Designing a minibinder against a DUF3343 domain-containing protein

The target is a DUF3343 domain-containing protein from a Clostridiales bacterium.

Target sequence: MSQVLYTFSSSHTAMEAELLCEEMGHPCRLIPLPSMISAGCGLALLCPAASRGAVAGLLRQHQLETEGLYAGAGKVWEEMRDDLP

Starting binder sequence: NEIDRLIEEAQEKIARLKELAETNPDRLRRLAERGDEEIPGRFLSRLRNHTEFLRDFLDSDDTDEDRRLKLLRRAQEHLDEAIEEMEEAIEQA

The predicted pose of the binder on its target:
């Protein structure tokens, strides 16, 4: 099944998010932001879709602000609306 | 101190990534010709991202020394992975 990507405005925030997820036992990892999402650079947090609700809550609780959320599998990504849990 | 030592190590790893790119132009060209165009772009993105991270880390006013050490060590693990990945890509070119 699919995965989700959280995007961040800074690499520092992205690494803080990954460390926090690891400490809480979520199987998330950082990847370079896929070029189809942005022509620029950046880091994205790759998470299993099943973990999305827990990860979103964790990031919000620790005030780690995300820029966007994408769903996909492999190299195909589609932006998700924020109103999805 | 420990954080200063780890910062120096991170800077050396960033320099290593730059050296790999600068000393292997023919291999990077071959990777692009094979249709692996995304690998050179990912390398530039990783270099830029880690440079940005270190700048932000040095500018942070966070005083939690234990948290800062954990974050810096995690960043170093990412740098080690990036170096290994780049070395493998160059070797296979």
């Amino acid at each position: 099944m699919s995965q989700v990507l959280y995007t961040f405005s800074s690499s520092h925030t992205a690494m803080e998010a990954e460390l926090l997820c690891e400490e809480m036992g979520h199987p998330c990892r950082l990847i370079p932001l896929p070029s189809m999402i942005s022509a620029g650079c950046g880091l994205a947090l790759l998470c299993p879709a099943a973990s999305r609700g827990a990860v979103a809550g964790l990031l919000r609780q620790h005030q780690l602000e995300t820029e966007g959320l994408y769903a996909g599998a492999g190299k195909v990504w589609e932006e998700m609306r924020d109103d999805l849990p | 101190n420990e954080i200063d030592r780890l910062i120096e190590e991170a800077q050396e790893k960033i320099a290593r990534l730059k050296e790999l790119a600068e000393t292997n132009p023919d291999r990077l060209r071959r990777l692009a010709e094979r249709g692996d165009e995304e690998i050179p772009g990912r390398f530039l993105s990783r270099l830029r991202n880690h440079t940005e991270f270190l700048r932000d880390f040095l500018d942070s006013d966070d005083t939690d020394e234990d948290r800062r050490l954990k974050l810096l060590r995690r960043a170093q693990e990412h740098l080690d992975e990036a170096i290994e990945e780049m070395e493998e890509a160059i070797e296979q070119a």

All structures and outcomes here are computed predictions, not laboratory measurements.

1. In the starting design, the first incumbent, binder F53 on helix 3 rests against target S11, H12 and M15. What does F53M do?

Prediction: The change is computed to be unfavorable and is dropped. Methionine reaches only target M15, and binder D56 and L71 also lose contact with target H12. A broad ring probably covers this patch better than a flexible chain does.

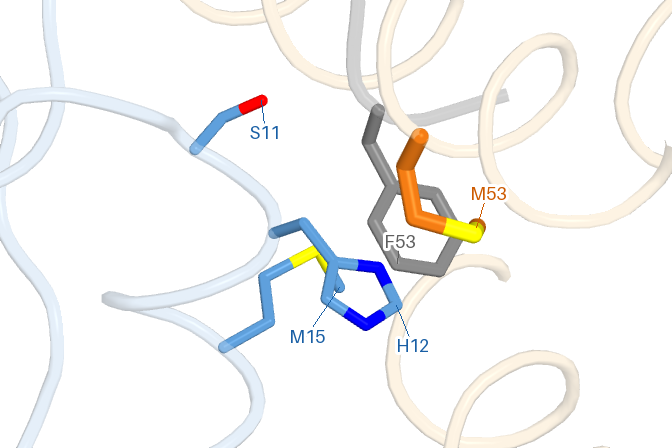
F53M beside target S11, H12 and M15, with the old side chain gray, the new one orange and target residues blue. The close-ups each come from a single predicted structure, whose polar contacts are dashed; the description keeps to bonds found in a majority of the models.

2. Binder N49 on helix 3 makes a backbone hydrogen bond to target S11, bonds to the backbone of G42, and lies against G42 and L43. Binder K70 on helix 4 grazes target L19 and E23. How does N49Q with K70N fare?

Prediction: This variant is predicted to bind more weakly, so the incumbent stays. Q49 keeps both hydrogen bonds, N70 meets target L19, and binder R42 reaches target P32. Binder R67, however, loses target L19 and its salt bridge to E23. The longer glutamine may fit poorly, but either change could be responsible.

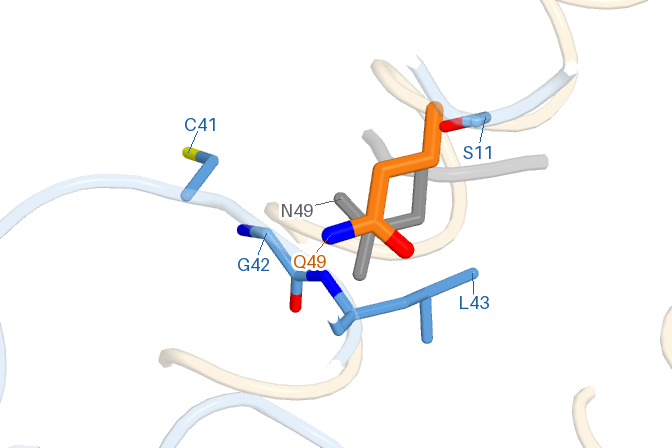
N49Q with target S11, C41, G42 and L43.

3. On helix 4, binder R67 leans on target L19 and forms a salt bridge with E23. What follows from R67K?

Prediction: The change is predicted to be neutral and is not kept. Lysine pairs with target E16 instead, while binder L71 loses target H12. With glutamates on both sides, one salt bridge may simply replace another.

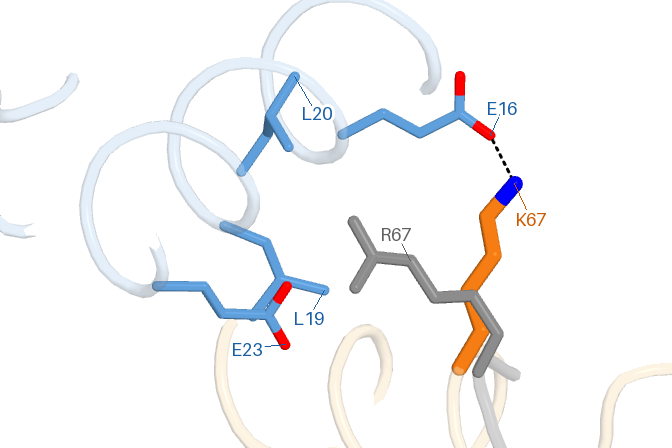
R67K with target E16, L19, L20 and E23.

4. Binder R67 contacts target L19 and E23, while R74, further along helix 4, forms salt bridges with target E18 and E22. What happens with R67Y and R74Y together?

Prediction: Predicted affinity decreases sharply, and the variant is discarded. It has no reliable modelled placement, so its contacts cannot be read. Trading two positive charges for bulky rings plausibly suits this acidic target helix poorly, though neither change is tested alone.

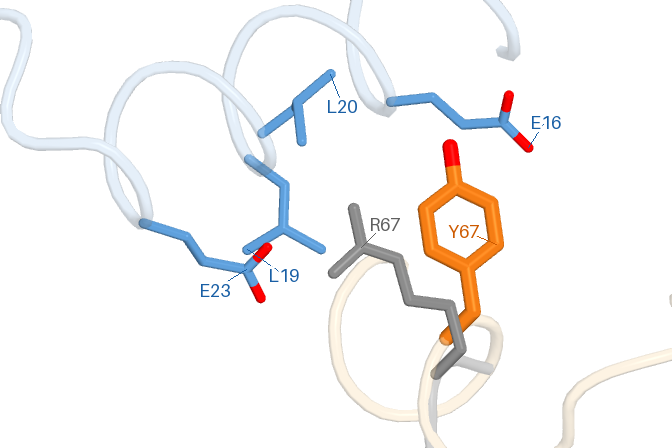
R67Y, laid onto the earlier design's pose, with target E16, L19, L20 and E23.

5. Binder N49 touches target G42 and L43 and has hydrogen bonds to S11 and the G42 backbone. What is the effect of N49A?

Prediction: The variant is predicted to bind much more tightly and becomes the incumbent. Alanine gives up the bond to target G42 but keeps the backbone bond to S11 and still touches G42 and L43. Binder R42 and R46 now meet target P32, and binder S45 meets target G42, although binder R48 leaves target C41. The small side chain probably lets helix 3 settle against the target, a fit that may be worth more than the lost hydrogen bond.

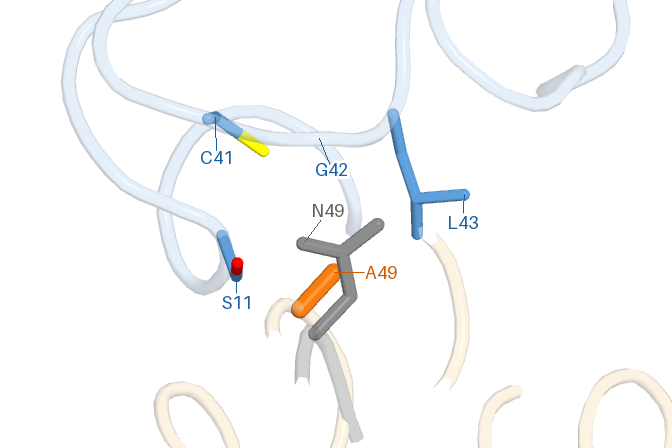
N49A with target S11, C41, G42 and L43.

6. In the incumbent, now carrying A49, binder H50 on helix 3 lies against target M15. How does H50E compare?

Prediction: H50E is predicted to impair binding and is set aside. Glutamate only brushes target M15 and L43. Binder A49 loses target G42, and binder R67 loses a salt bridge that it makes to target E16 in the incumbent. A negative charge is probably costly beside these nonpolar residues.

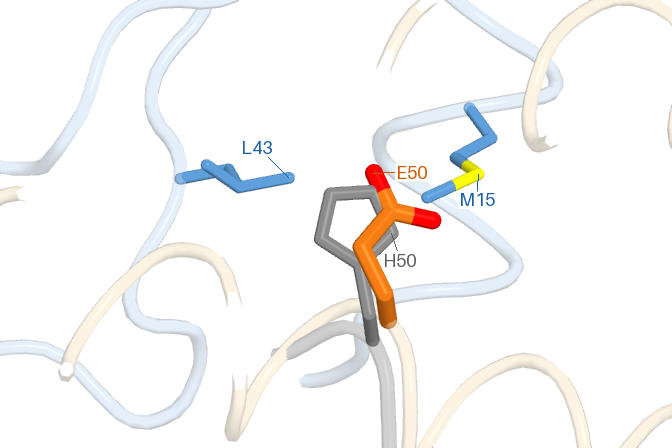
H50E with target M15 and L43.

7. Binder F57 on helix 3 makes only glancing contact with target H12. What does F57L do?

Prediction: The change is predicted to be deleterious, so F57 stays. Leucine has no lasting contact with the target. So small a loss hardly explains the result; the ring may help support the binder's own helices.

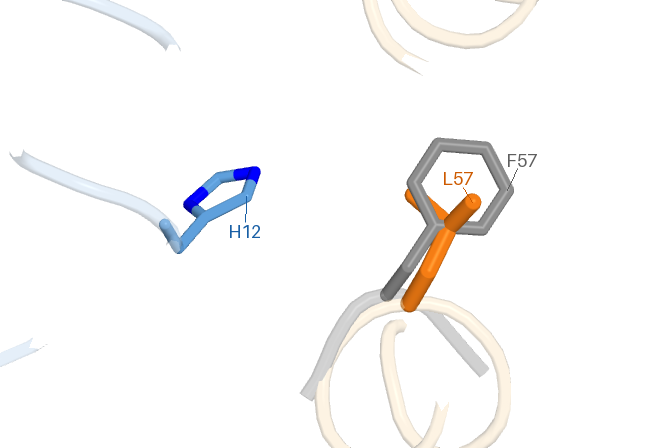
F57L with target H12.

8. Binder F53 covers target S11, H12 and M15. What comes of adding a hydroxyl through F53Y?

Prediction: Predicted affinity decreases, and phenylalanine is retained. Tyrosine touches the same target residues, but binder H78 loses target L30. The hydroxyl may shift the fit or be costly to bury. Together with F53M, this suggests a preference for a plain aromatic ring.

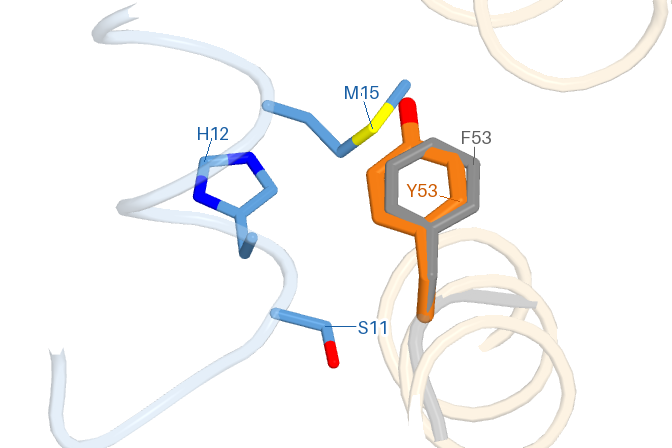
F53Y with target S11, H12 and M15.

9. Binder R42 on helix 3 rests on target P32. How does R42Q fare?

Prediction: Predicted affinity is about the same, and the incumbent stands. Glutamine still meets target P32, although binder R67 loses its salt bridge to target E16. Contact with the proline ring apparently needs no positive charge.

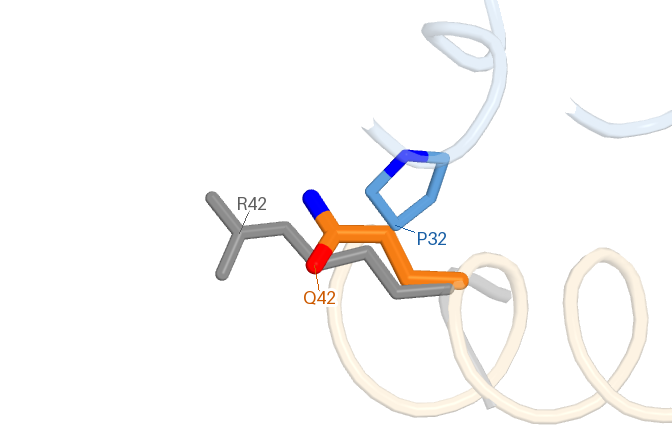
R42Q with target P32.

10. Binder H50 touches target M15, and binder L71 on helix 4 sits among target H12, M15 and E16. What happens with H50W and L71F?

Prediction: The pair is computed to be neutral and is not adopted. Both residues keep their partners, with W50 adding target L43 and F71 adding target L19. Binder E52 and D56 gain hydrogen bonds to the target's G42 backbone and S11, respectively. Meanwhile, binder S45 moves from target G42 to P32, binder R42 loses that proline, and binder A49 loses its bond to target S11. The larger rings seem to rearrange the interface, with gains offsetting losses.

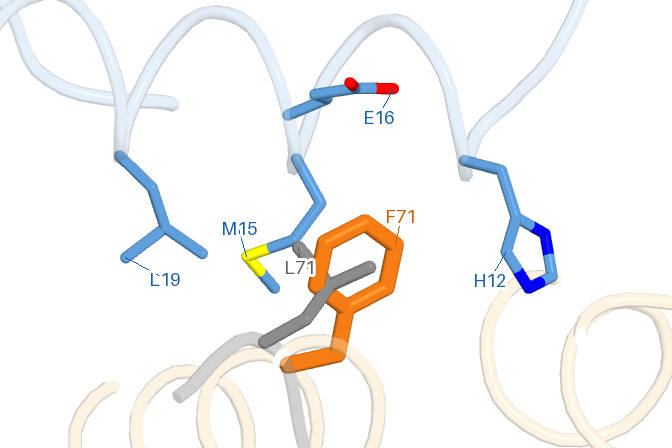
L71F with target H12, M15, E16 and L19.

11. Binder R67 pairs with target E16 and E23 and touches L19, while binder R74 pairs with target E18 and E22. What is the result of R67Y with R74K?

Prediction: The variant is predicted to bind about as tightly as the incumbent, which stays. Y67 hydrogen-bonds to target E16 and lies against E16 and L19. K74 keeps both salt bridges and runs along target M15, E18 and L19, while binder H78 loses M15. Tyrosine can therefore be tolerated at 67. Variant 4 may have suffered from Y74 or from losing both charges, though it also lacked A49.

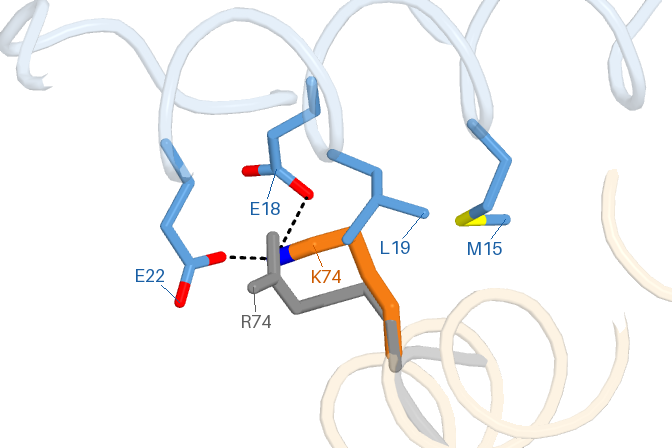
R74K with target M15, E18, L19 and E22.

12. Binder A49 adjoins target G42 and L43 and makes a backbone bond to S11. Binder L71 contacts target H12, M15 and E16. How do A49S and L71R fare together?

Prediction: They are computed to be strongly unfavorable and are dropped. No dependable bound arrangement emerges. Both changes put polar groups at closely fitted nonpolar positions, where shedding water may be costly, but their separate effects are unknown.

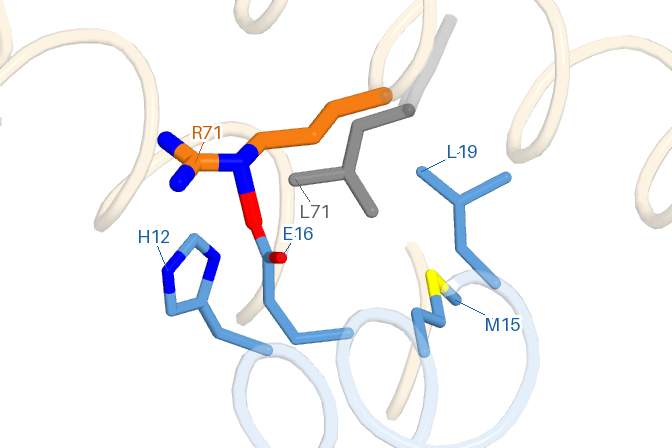
L71R with target H12, M15, E16 and L19.

13. Binder A49 sits by target S11, G42 and L43, and binder D56, also on helix 3, touches target H12. What does A49M with D56L do?

Prediction: This combination is predicted to impair binding greatly, leaving the incumbent in place. M49 contacts target S11, M15 and L43 but not G42, and L56 only skims target S10, S11 and H12. Binder S45 loses target G42, and binder H78 loses target M15. Methionine may wedge helix 3 away from the target loop, although D56L could also contribute.

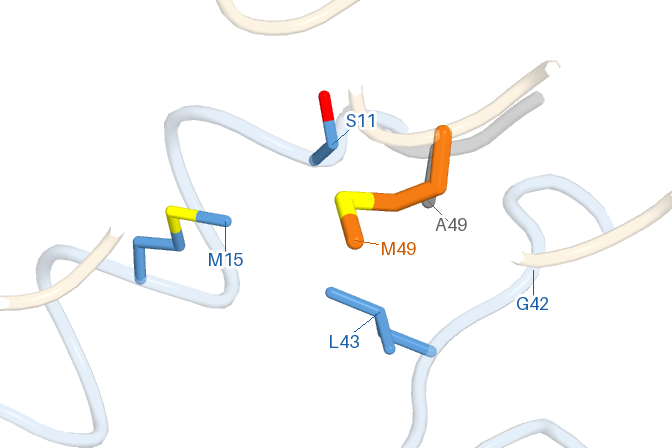
A49M with target S11, M15, G42 and L43.

14. Binder E81 on helix 4 has no consistent contact with the target. What follows from E81Y?

Prediction: The change is predicted to be neutral and is not carried forward. Tyrosine finds no stable partner either, presumably because this position lies outside the interface.

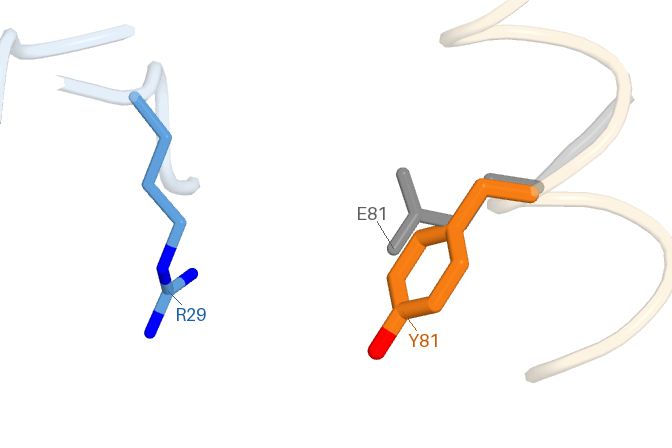
E81Y with target R29.

15. Binder E38 lies in a loop without regular target contact, and binder H50 rests against target M15. What is the effect of E38D with H50M?

Prediction: The pair is predicted to improve binding, and this variant becomes the incumbent. D38 still has no regular partner, M50 keeps the contact with target M15, and binder R74 now touches M15 too. Flexible, nonpolar methionine may suit this spot better than histidine or glutamate, without the bulk of tryptophan. Its location makes H50M the likelier cause, but an effect of E38D cannot be excluded.

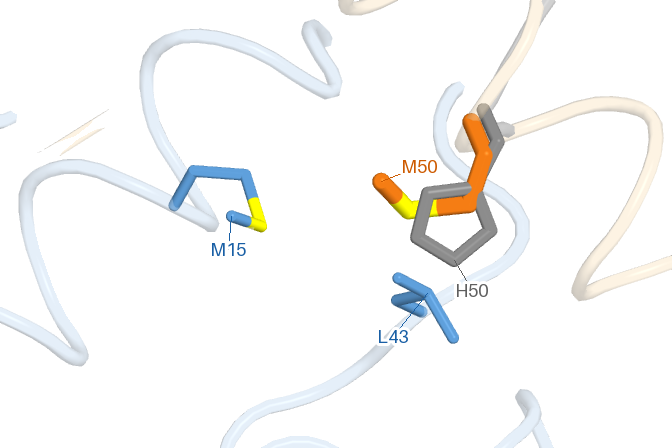
H50M with target M15 and L43.

16. Binder R74 now touches target M15 as well as forming salt bridges with E18 and E22. How does R74S compare?

Prediction: Predicted affinity is essentially unchanged, and R74 is kept. Serine makes only faint contact with target M15 and E18, and both salt bridges disappear. The contacts do not explain this tolerance; perhaps exposed charge pairs gain little over their interactions with water.

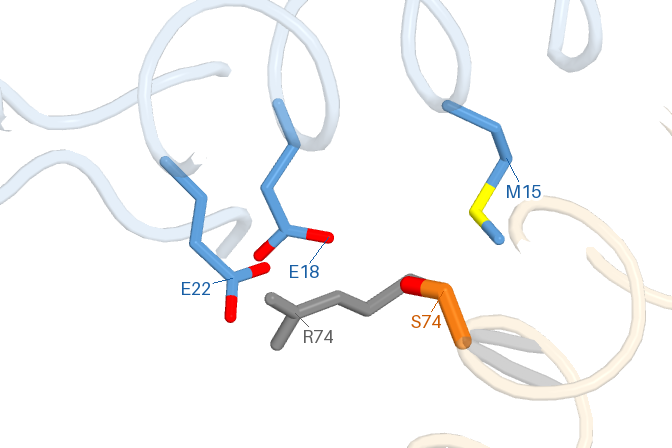
R74S with target M15, E18 and E22.

The best design overall is variant 15, which carries E38D, N49A and H50M. It has a confidently modelled interface and is predicted to bind much more tightly than the starting design.

Final binder sequence: NEIDRLIEEAQEKIARLKELAETNPDRLRRLAERGDEDIPGRFLSRLRAMTEFLRDFLDSDDTDEDRRLKLLRRAQEHLDEAIEEMEEAIEQA

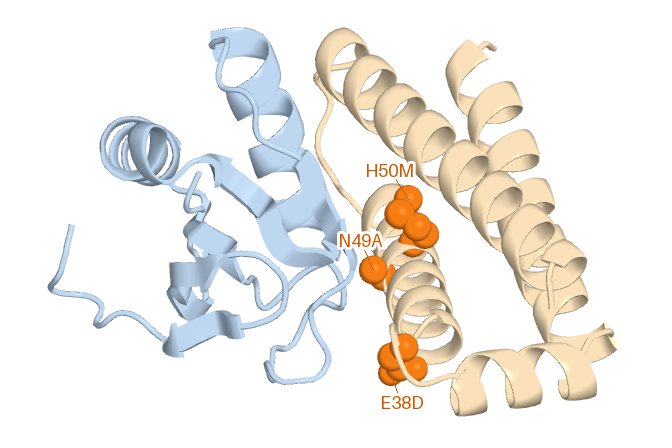
The final complex, with the target pale blue, the binder pale orange and the side chains changed by E38D, N49A and H50M as orange spheres.

Against this target, the predictions favor a close fit of binder helix 3 along target S11, P32, G42 and L43, with nonpolar side chains around target M15. The clearest preferences on the binder are a small alanine at 49 and phenylalanine at 53 and 57. Methionine at 50 is favored in combination with D38. On helix 4, binder L71 covers target M15, E16 and L19, and binder H78, which is never varied, touches target M15 and L30 and hydrogen-bonds to E18. Binder R67, K70 and R74 complement the target's glutamates, although individual salt bridges at 67 and 74 appear dispensable.

The predictions argue against glutamate at binder position 50, methionine or tyrosine at 53, and leucine at 57. On the less certain evidence of paired changes, they also disfavor larger or polar residues at 49, arginine at 71, and tyrosines at both 67 and 74.